# Fitting a nanobody to a Streptomyces SMI1/KNR4 family protein

The surface in question belongs to an SMI1/KNR4 family protein from Streptomyces. It brings together helices, loops and short strands, including the C-terminal stretch, and mixes aromatic, aliphatic and acidic side chains. The binder is a nanobody of 115 residues. All structures and binding outcomes here are computed, and none has been checked by experiment.

Target sequence: MLRPAGWEPLSEDVRRTLELLLAGDSDDERRFRAQIPYTVMRASDCACPCVYLDVDTDAVAAVPTEKRTAVVAGASLCDADGGYDGSVSLFAVDGALADLQFCDWEDEGPGGRRLWEWLGYVYPG

Starting nanobody: QLQLVESGGGLVQAGGSMRLSCAASRNFIHYVVGWHRQAPGKQRELVAKIAVVVPYYADSVKGRFTISRDNTKNTVYLQMNSLKVEDTAVYYCAATDHTGRKEYWGQGTQVTVSS

Folding the sequences together gives this model.
Amino acid sequence: MLRPAGWEPLSEDVRRTLELLLAGDSDDERRFRAQIPYTVMRASDCACPCVYLDVDTDAVAAVPTEKRTAVVAGASLCDADGGYDGSVSLFAVDGALADLQFCDWEDEGPGGRRLWEWLGYVYPG
Amino acid sequence: QLQLVESGGGLVQAGGSMRLSCAASRNFIHYVVGWHRQAPGKQRELVAKIAVVVPYYADSVKGRFTISRDNTKNTVYLQMNSLKVEDTAVYYCAATDHTGRKEYWGQGTQVTVSS
Repeated sequence: MLRPAGWEPLSEDVRRTLELLLAGDSDDERRFRAQIPYTVMRASDCACPCVYLDVDTDAVAAVPTEKRTAVVAGASLCDADGGYDGSVSLFAVDGALADLQFCDWEDEGPGGRRLWEWLGYVYPG
Repeated sequence: QLQLVESGGGLVQAGGSMRLSCAASRNFIHYVVGWHRQAPGKQRELVAKIAVVVPYYADSVKGRFTISRDNTKNTVYLQMNSLKVEDTAVYYCAATDHTGRKEYWGQGTQVTVSS
């Protein structure tokens, strides 16, 4: 199977983050979670940890959505003391996971913690 | 709608250990879940809470208690070690959604630490 140029398999960090964001029981969460094994990633060009996603929709179905672009899940990010340290949103385009976007995130990071280790409240889109 | 049921309480000697469990009636990934306690004649106080992965502990229990959650079993646990008589209380499981407007409580389980 050919992979688009510049795309790579999901890192363990990104894969775990997607699994936690989509861990709920709604039909949409279940359907988007099923896309994860068929998803590849590409880091954004910015300094933030944002990630572009590409789903092989020949291998797994797109999820019907009312809007072309939708927020399908999100979370707050917590520092080591449990305080707010930004947020993350998971976007879909045309029913396929498309990017993972961070807001208010500090570039310094938490000294070796993975992204999923920062997740606070996880909420649906 | 979300129902929480505590178990695991009882009588234990000081210095001992006990594990509390709180079973949720459905998937609770969208909630921060934790334990509160109320001793006779005292105000209810937060003991520990856990978001998806990040725990928080009251100073009085830090280092002795460990909270964890198992999202596949819809269960949160409180491991209590090095128990002291002042840990005697009714322990309540509670869950709060991200808005703070939806809050659910269990019925409580008695923990009694004897010297």

Numbering runs sequentially along each chain and follows no antibody scheme. Each mutant is compared with the parent sequence, meaning the best design so far. The first parent is the starting nanobody, which has no reliable modelled position on the target.

## Mutant 1

Q: Do Ile29→Met and His30→Trp, in the binder's CDR1, enhance affinity over the parent sequence?

A: No, predicted affinity is diminished. The pair replaces a branched side chain with a flexible one and a small polar ring with a bulky one. Neither design docks reliably, so contacts cannot explain the loss. The parent stays.

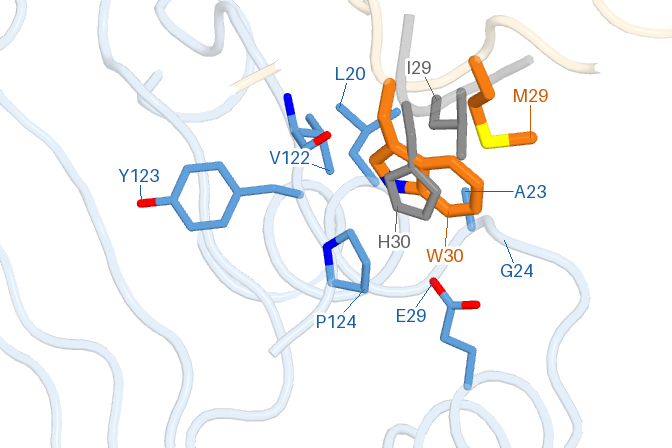
His30→Trp and Ile29→Met near target Ala23, Glu29 and Val122, with old side chains gray, new ones orange and target residues blue. The close-ups each come from a single predicted structure, whose polar contacts are dashed; the description keeps to bonds found in a majority of the models.

## Mutant 2

Q: How does a mutant with Ala51→Gly and Val52→Ile in CDR2 compare with the parent in affinity?

A: It is predicted to fall short and is dropped. Glycine may loosen the loop while isoleucine adds bulk, but without a settled binding position this is conjecture.

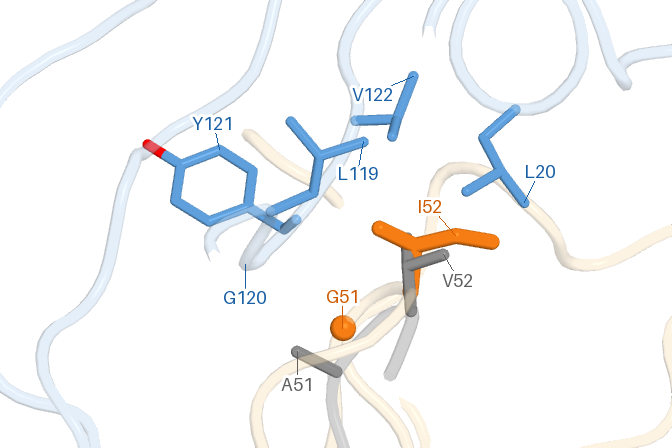
Val52→Ile and Ala51→Gly beside target Leu20, Leu119 and Gly120.

## Mutant 3

Q: Following Val32→Met in CDR1 and Val52→Trp in CDR2, how well does the nanobody bind?

A: It is predicted to bind worse, so both valines remain. Each replacement needs more room, though the docking is too uncertain to show whether crowding is the cause.

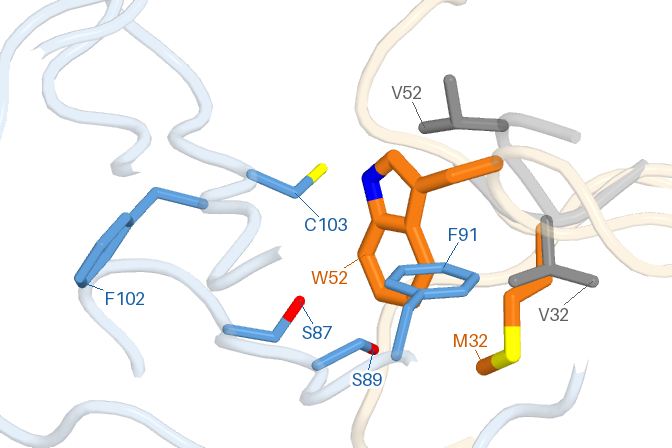
Val52→Trp and Val32→Met near target Ser87, Phe91 and Phe102, with the old binder laid onto the new pose.

## Mutant 4

Q: Does combining Ile29→Pro in CDR1 with Val54→Ile in CDR2 enhance affinity?

A: No, computed affinity is diminished, and the parent stands. Proline restricts the backbone and isoleucine enlarges a hydrophobic side chain, but no dependable contacts show which matters.

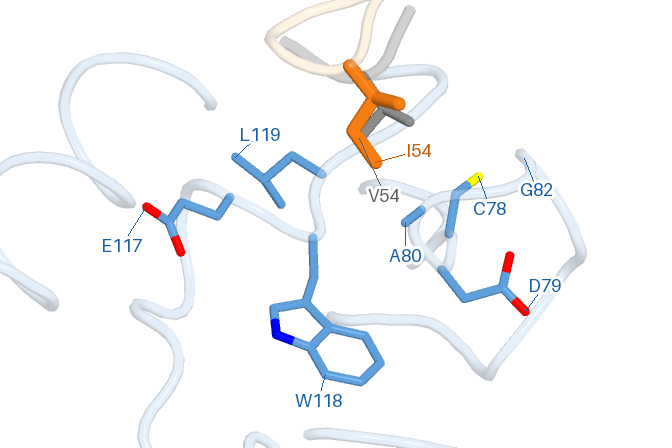
Val54→Ile near target Asp79, Glu117 and Trp118.

## Mutant 5

Q: Where does Asn27→His in CDR1 leave affinity relative to the parent sequence?

A: The mutant falls short in the prediction, so asparagine stays. Its small amide may suit this position better than a ring, although neither design is placed well enough to say why.

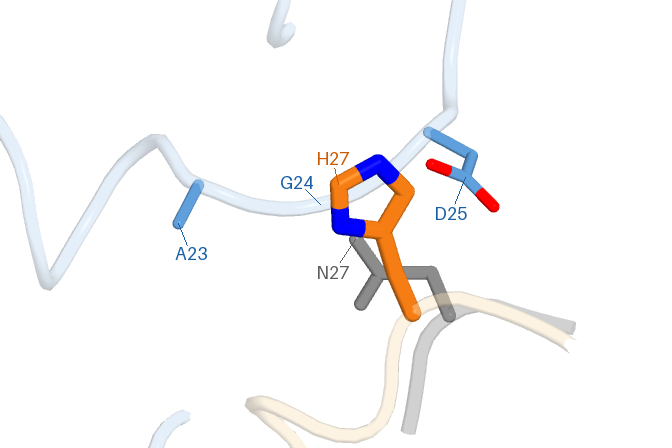
Asn27→His beside target Ala23, Gly24 and Asp25.

## Mutant 6

Q: Following Phe28→Ile in CDR1, how does binding compare?

A: Predicted binding is comparable, and the parent is unchanged. Trading an aromatic ring for a branched aliphatic side chain leaves the docking unresolved.

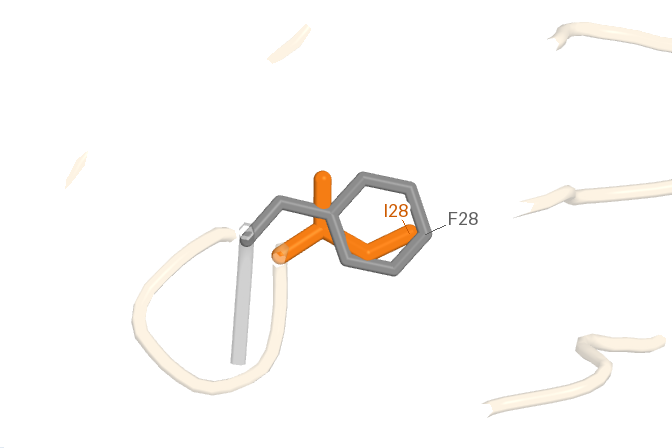
Phe28→Ile, with no target residue close enough to be drawn.

## Mutant 7

Q: Does Phe28→Ile together with His98→Tyr in CDR3 enhance affinity?

A: Yes, predicted affinity is enhanced, and this mutant becomes the parent sequence. The nanobody now takes a defined position, with its Tyr98 against target Tyr121, Tyr123 and Pro124. A larger aromatic ring plausibly suits that cluster of rings. Binder Ile28 makes no lasting contact and changes little on its own, which points to the tyrosine as the source of the gain.

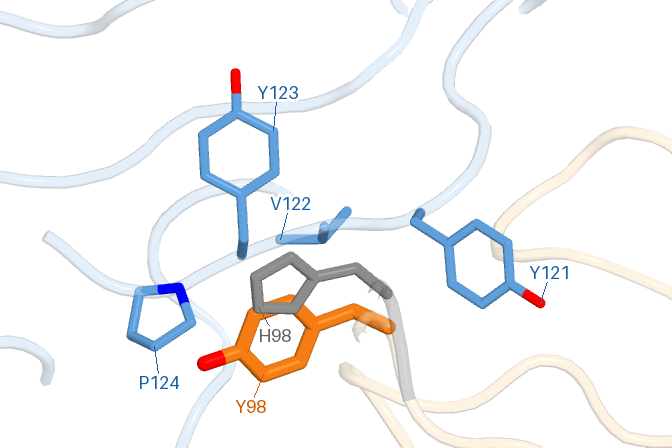
His98→Tyr beside target Tyr121, Tyr123 and Pro124.

## Mutant 8

Q: How does a mutant with Ala51→Met in CDR2 and Lys102→Asp in CDR3 measure up?

A: It is predicted to outperform the parent, and both substitutions carry forward. Binder residue 51 rests on target Gly120 before and after, while residue 102 has no consistent contact in either form. Methionine might better fill the space over a glycine, or the charge reversal might act indirectly. The contacts do not settle it.

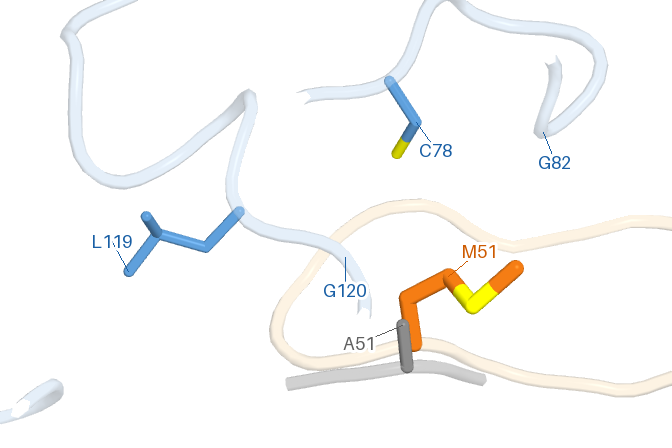
Ala51→Met near target Cys78, Leu119 and Gly120.

## Mutant 9

Q: Following His30→Gly and Val32→Glu in CDR1, how does the nanobody compare with its parent?

A: It is predicted to bind far worse and is discarded. In the parent, binder His30 hydrogen-bonds to target Glu29 and the Val122 backbone and lies against Val122 and Pro124, while binder Val32 meets target Tyr121. The mutant no longer docks reliably. Glycine removes the bonding side chain and glutamate brings charge to a hydrophobic contact, so either could be responsible.

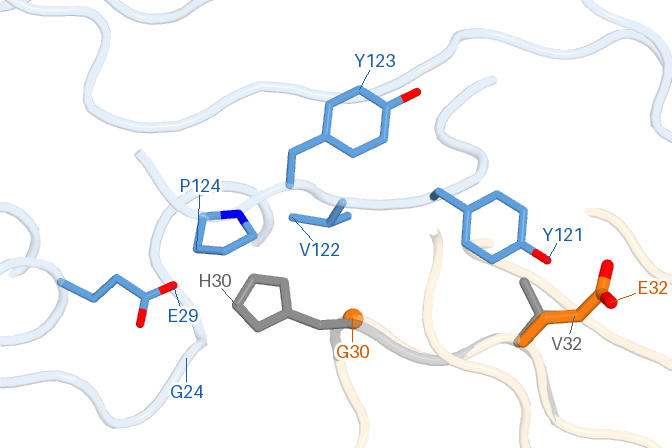
His30→Gly and Val32→Glu near target Glu29, Tyr121 and Val122, with the mutant laid onto the earlier design's pose.

## Mutant 10

Q: Do the reversions Met51→Ala and Tyr98→His enhance affinity?

A: No, modelled affinity is diminished, and the parent stays. Binder Ala51 still touches target Gly120. Binder His98 keeps target Tyr121 and Tyr123 but misses Pro124, and a new contact between binder Val52 and target Val122 does not compensate. The smaller ring is a plausible cause, though its effect cannot be separated from that of losing methionine.

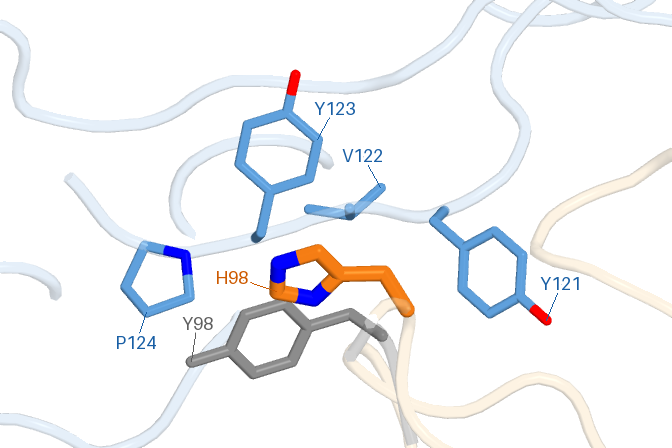
Tyr98→His beside target Tyr121, Tyr123 and Pro124.

## Mutant 11

Q: How does Val54→Arg in CDR2 compare with the parent in affinity?

A: It outperforms the parent by a large predicted margin and takes its place. The valine only grazes target Asp79, Ala80, Arg113 and Glu117, whereas arginine settles against Glu117 and Trp118. Binder Thr96 also gains contact with target Tyr121. Longer reach probably helps, and positive charge may suit the acidic surroundings, although no salt bridge appears.

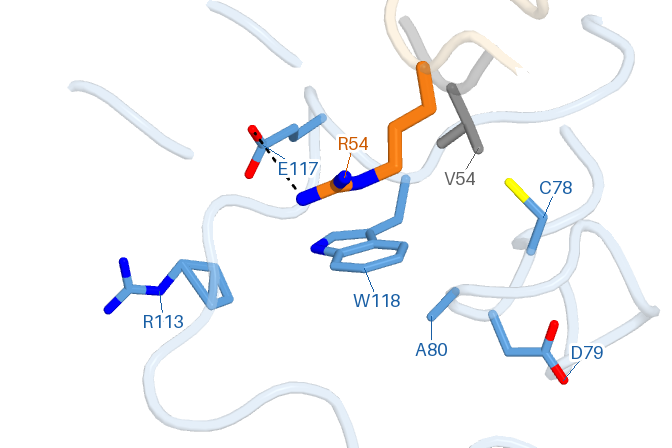
Val54→Arg among target Asp79, Arg113, Glu117 and Trp118.

## Mutant 12

Q: Following His30→Arg and Arg54→Val, how does binding compare?

A: Predicted binding is far worse, so neither is kept. Binder Arg30 forms a salt bridge with target Glu29 and still touches Val122 and Pro124, but lacks histidine's bond to the Val122 backbone. Binder Val54 keeps target Trp118 but loses Glu117, and binder Thr96 leaves target Tyr121. Undoing the previous gain could explain the drop alone, so the effect of Arg30 is uncertain.

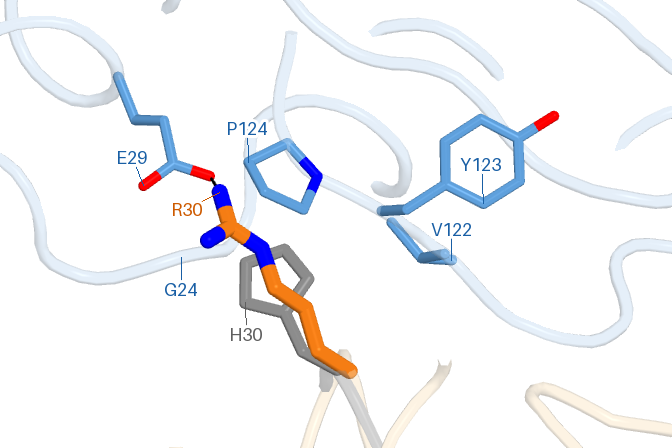
His30→Arg near target Glu29, Val122 and Pro124.

## Mutant 13

Q: Does Val53→Gln in CDR2 enhance affinity?

A: No, computed affinity is comparable, and valine stays. Both side chains lie against target Trp116 and Glu117, which suggests that this position tolerates a longer, polar group without benefiting from it.

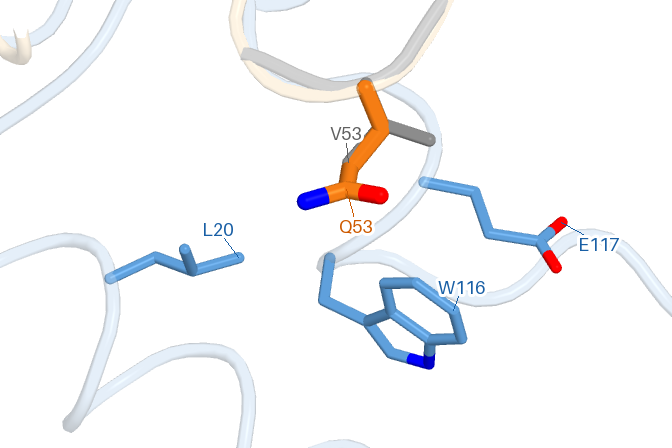
Val53→Gln beside target Leu20, Trp116 and Glu117.

## Mutant 14

Q: How does a mutant with His30→Val in CDR1 and Tyr56→Leu in CDR2 fare against the parent sequence?

A: It is predicted to fall far short and is set aside. Binder Val30 still touches target Val122 and Pro124 but cannot make histidine's hydrogen bonds. Binder Leu56 retains target Asp81 while losing Gly82 and tyrosine's hydrogen bond to the Asp79 backbone. Meanwhile, binder Thr96 trades its packing against target Tyr121 for a hydrogen bond. The lost polar anchors probably account for the drop, in unknown shares.

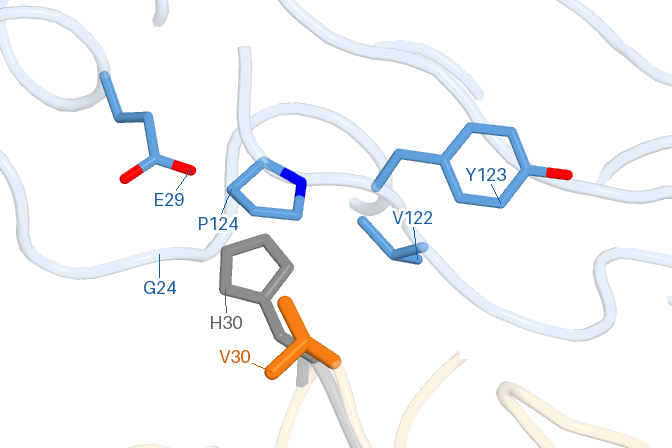
His30→Val near target Glu29, Val122 and Pro124.

## Mutant 15

Q: Following Tyr98→Phe in CDR3, how well does the nanobody bind?

A: It is expected to bind comparably, and tyrosine is retained. Phenylalanine meets the same target residues, Tyr121, Tyr123 and Pro124. The ring therefore seems to do the work, with little help from the hydroxyl.

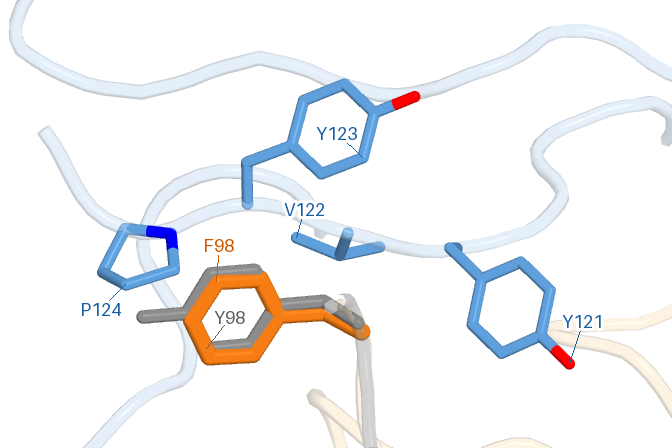
Tyr98→Phe beside target Tyr121, Tyr123 and Pro124.

## Mutant 16

Q: Does Ile29→Pro on its own enhance affinity?

A: No, predicted affinity is diminished, so isoleucine stays. Proline keeps contact with target Ala23 but loses Val122. Its neighbours suffer too: binder Asn27 loses its bond to the target's Ala23 backbone, and binder His30 loses its bond to the target's Val122 backbone and its contact with Pro124. Proline probably reshapes the loop that positions them.

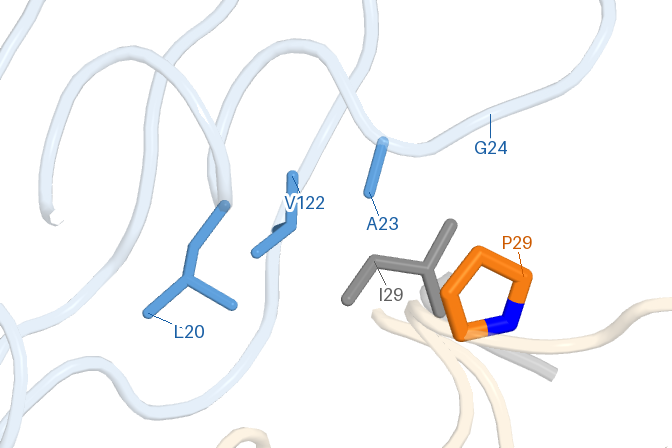
Ile29→Pro near target Leu20, Ala23 and Val122.

## Mutant 17

Q: How does Asn27→Tyr in CDR1 compare with the parent in affinity?

A: It falls far short in the prediction, and the parent stands. Asparagine hydrogen-bonds to target Asp25 and the Ala23 backbone, whereas tyrosine merely leans on Gly24 and Asp25. This loop seems to favor a compact polar partner, consistent with the earlier result for histidine.

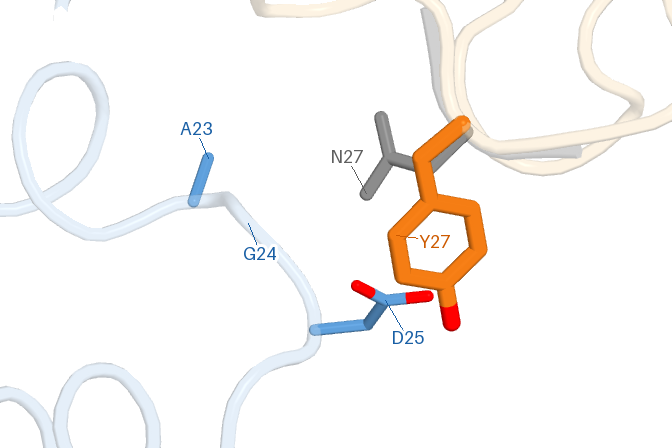
Asn27→Tyr beside target Ala23, Gly24 and Asp25.

## What this target wants from a binder

The best design is mutant 11, which carries Phe28→Ile, Ala51→Met, Val54→Arg, His98→Tyr and Lys102→Asp. It has a confidently modelled interface and is predicted to bind far better than the starting nanobody.

Final sequence: QLQLVESGGGLVQAGGSMRLSCAASRNIIHYVVGWHRQAPGKQRELVAKIMVVRPYYADSVKGRFTISRDNTKNTVYLQMNSLKVEDTAVYYCAATDYTGRDEYWGQGTQVTVSS

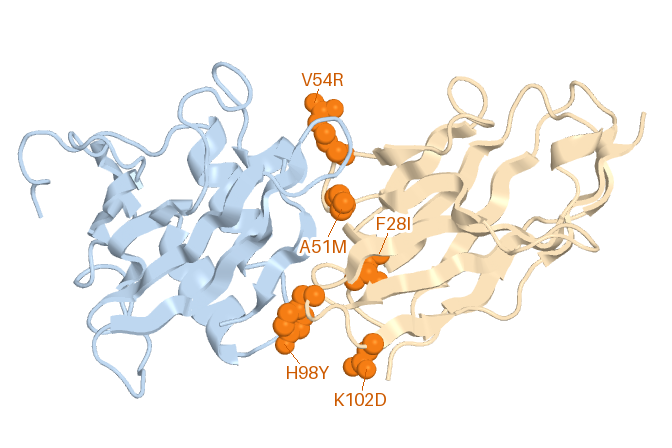
The whole final complex, with the target pale blue, the binder pale orange and side chains that differ from the start as orange spheres.

The predictions favor a binder that covers the target's strand from Gly120 to Pro124. Binder position 98 does best with an aromatic ring, tyrosine or phenylalanine, that reaches target Pro124. Binder Val32, Met51 and Thr96 also cover this strand, though their separate contributions are untested. In CDR2, the long, positive Arg54 against target Glu117 and Trp118 gives the clearest single predicted gain. Binder Val52 meets target Leu20 and Leu119, and position 53 accepts valine or glutamine.

Around this packing, the predictions favor side chains that hydrogen-bond to the target's backbone: binder Asn27, and probably His30 and Tyr56, which are only changed alongside other residues. They argue against rings at binder position 27, proline at 29 and a short valine at 54. More tentatively, they discourage placing a charge at 32 or stripping the hydrogen-bonding groups from 30 and 56.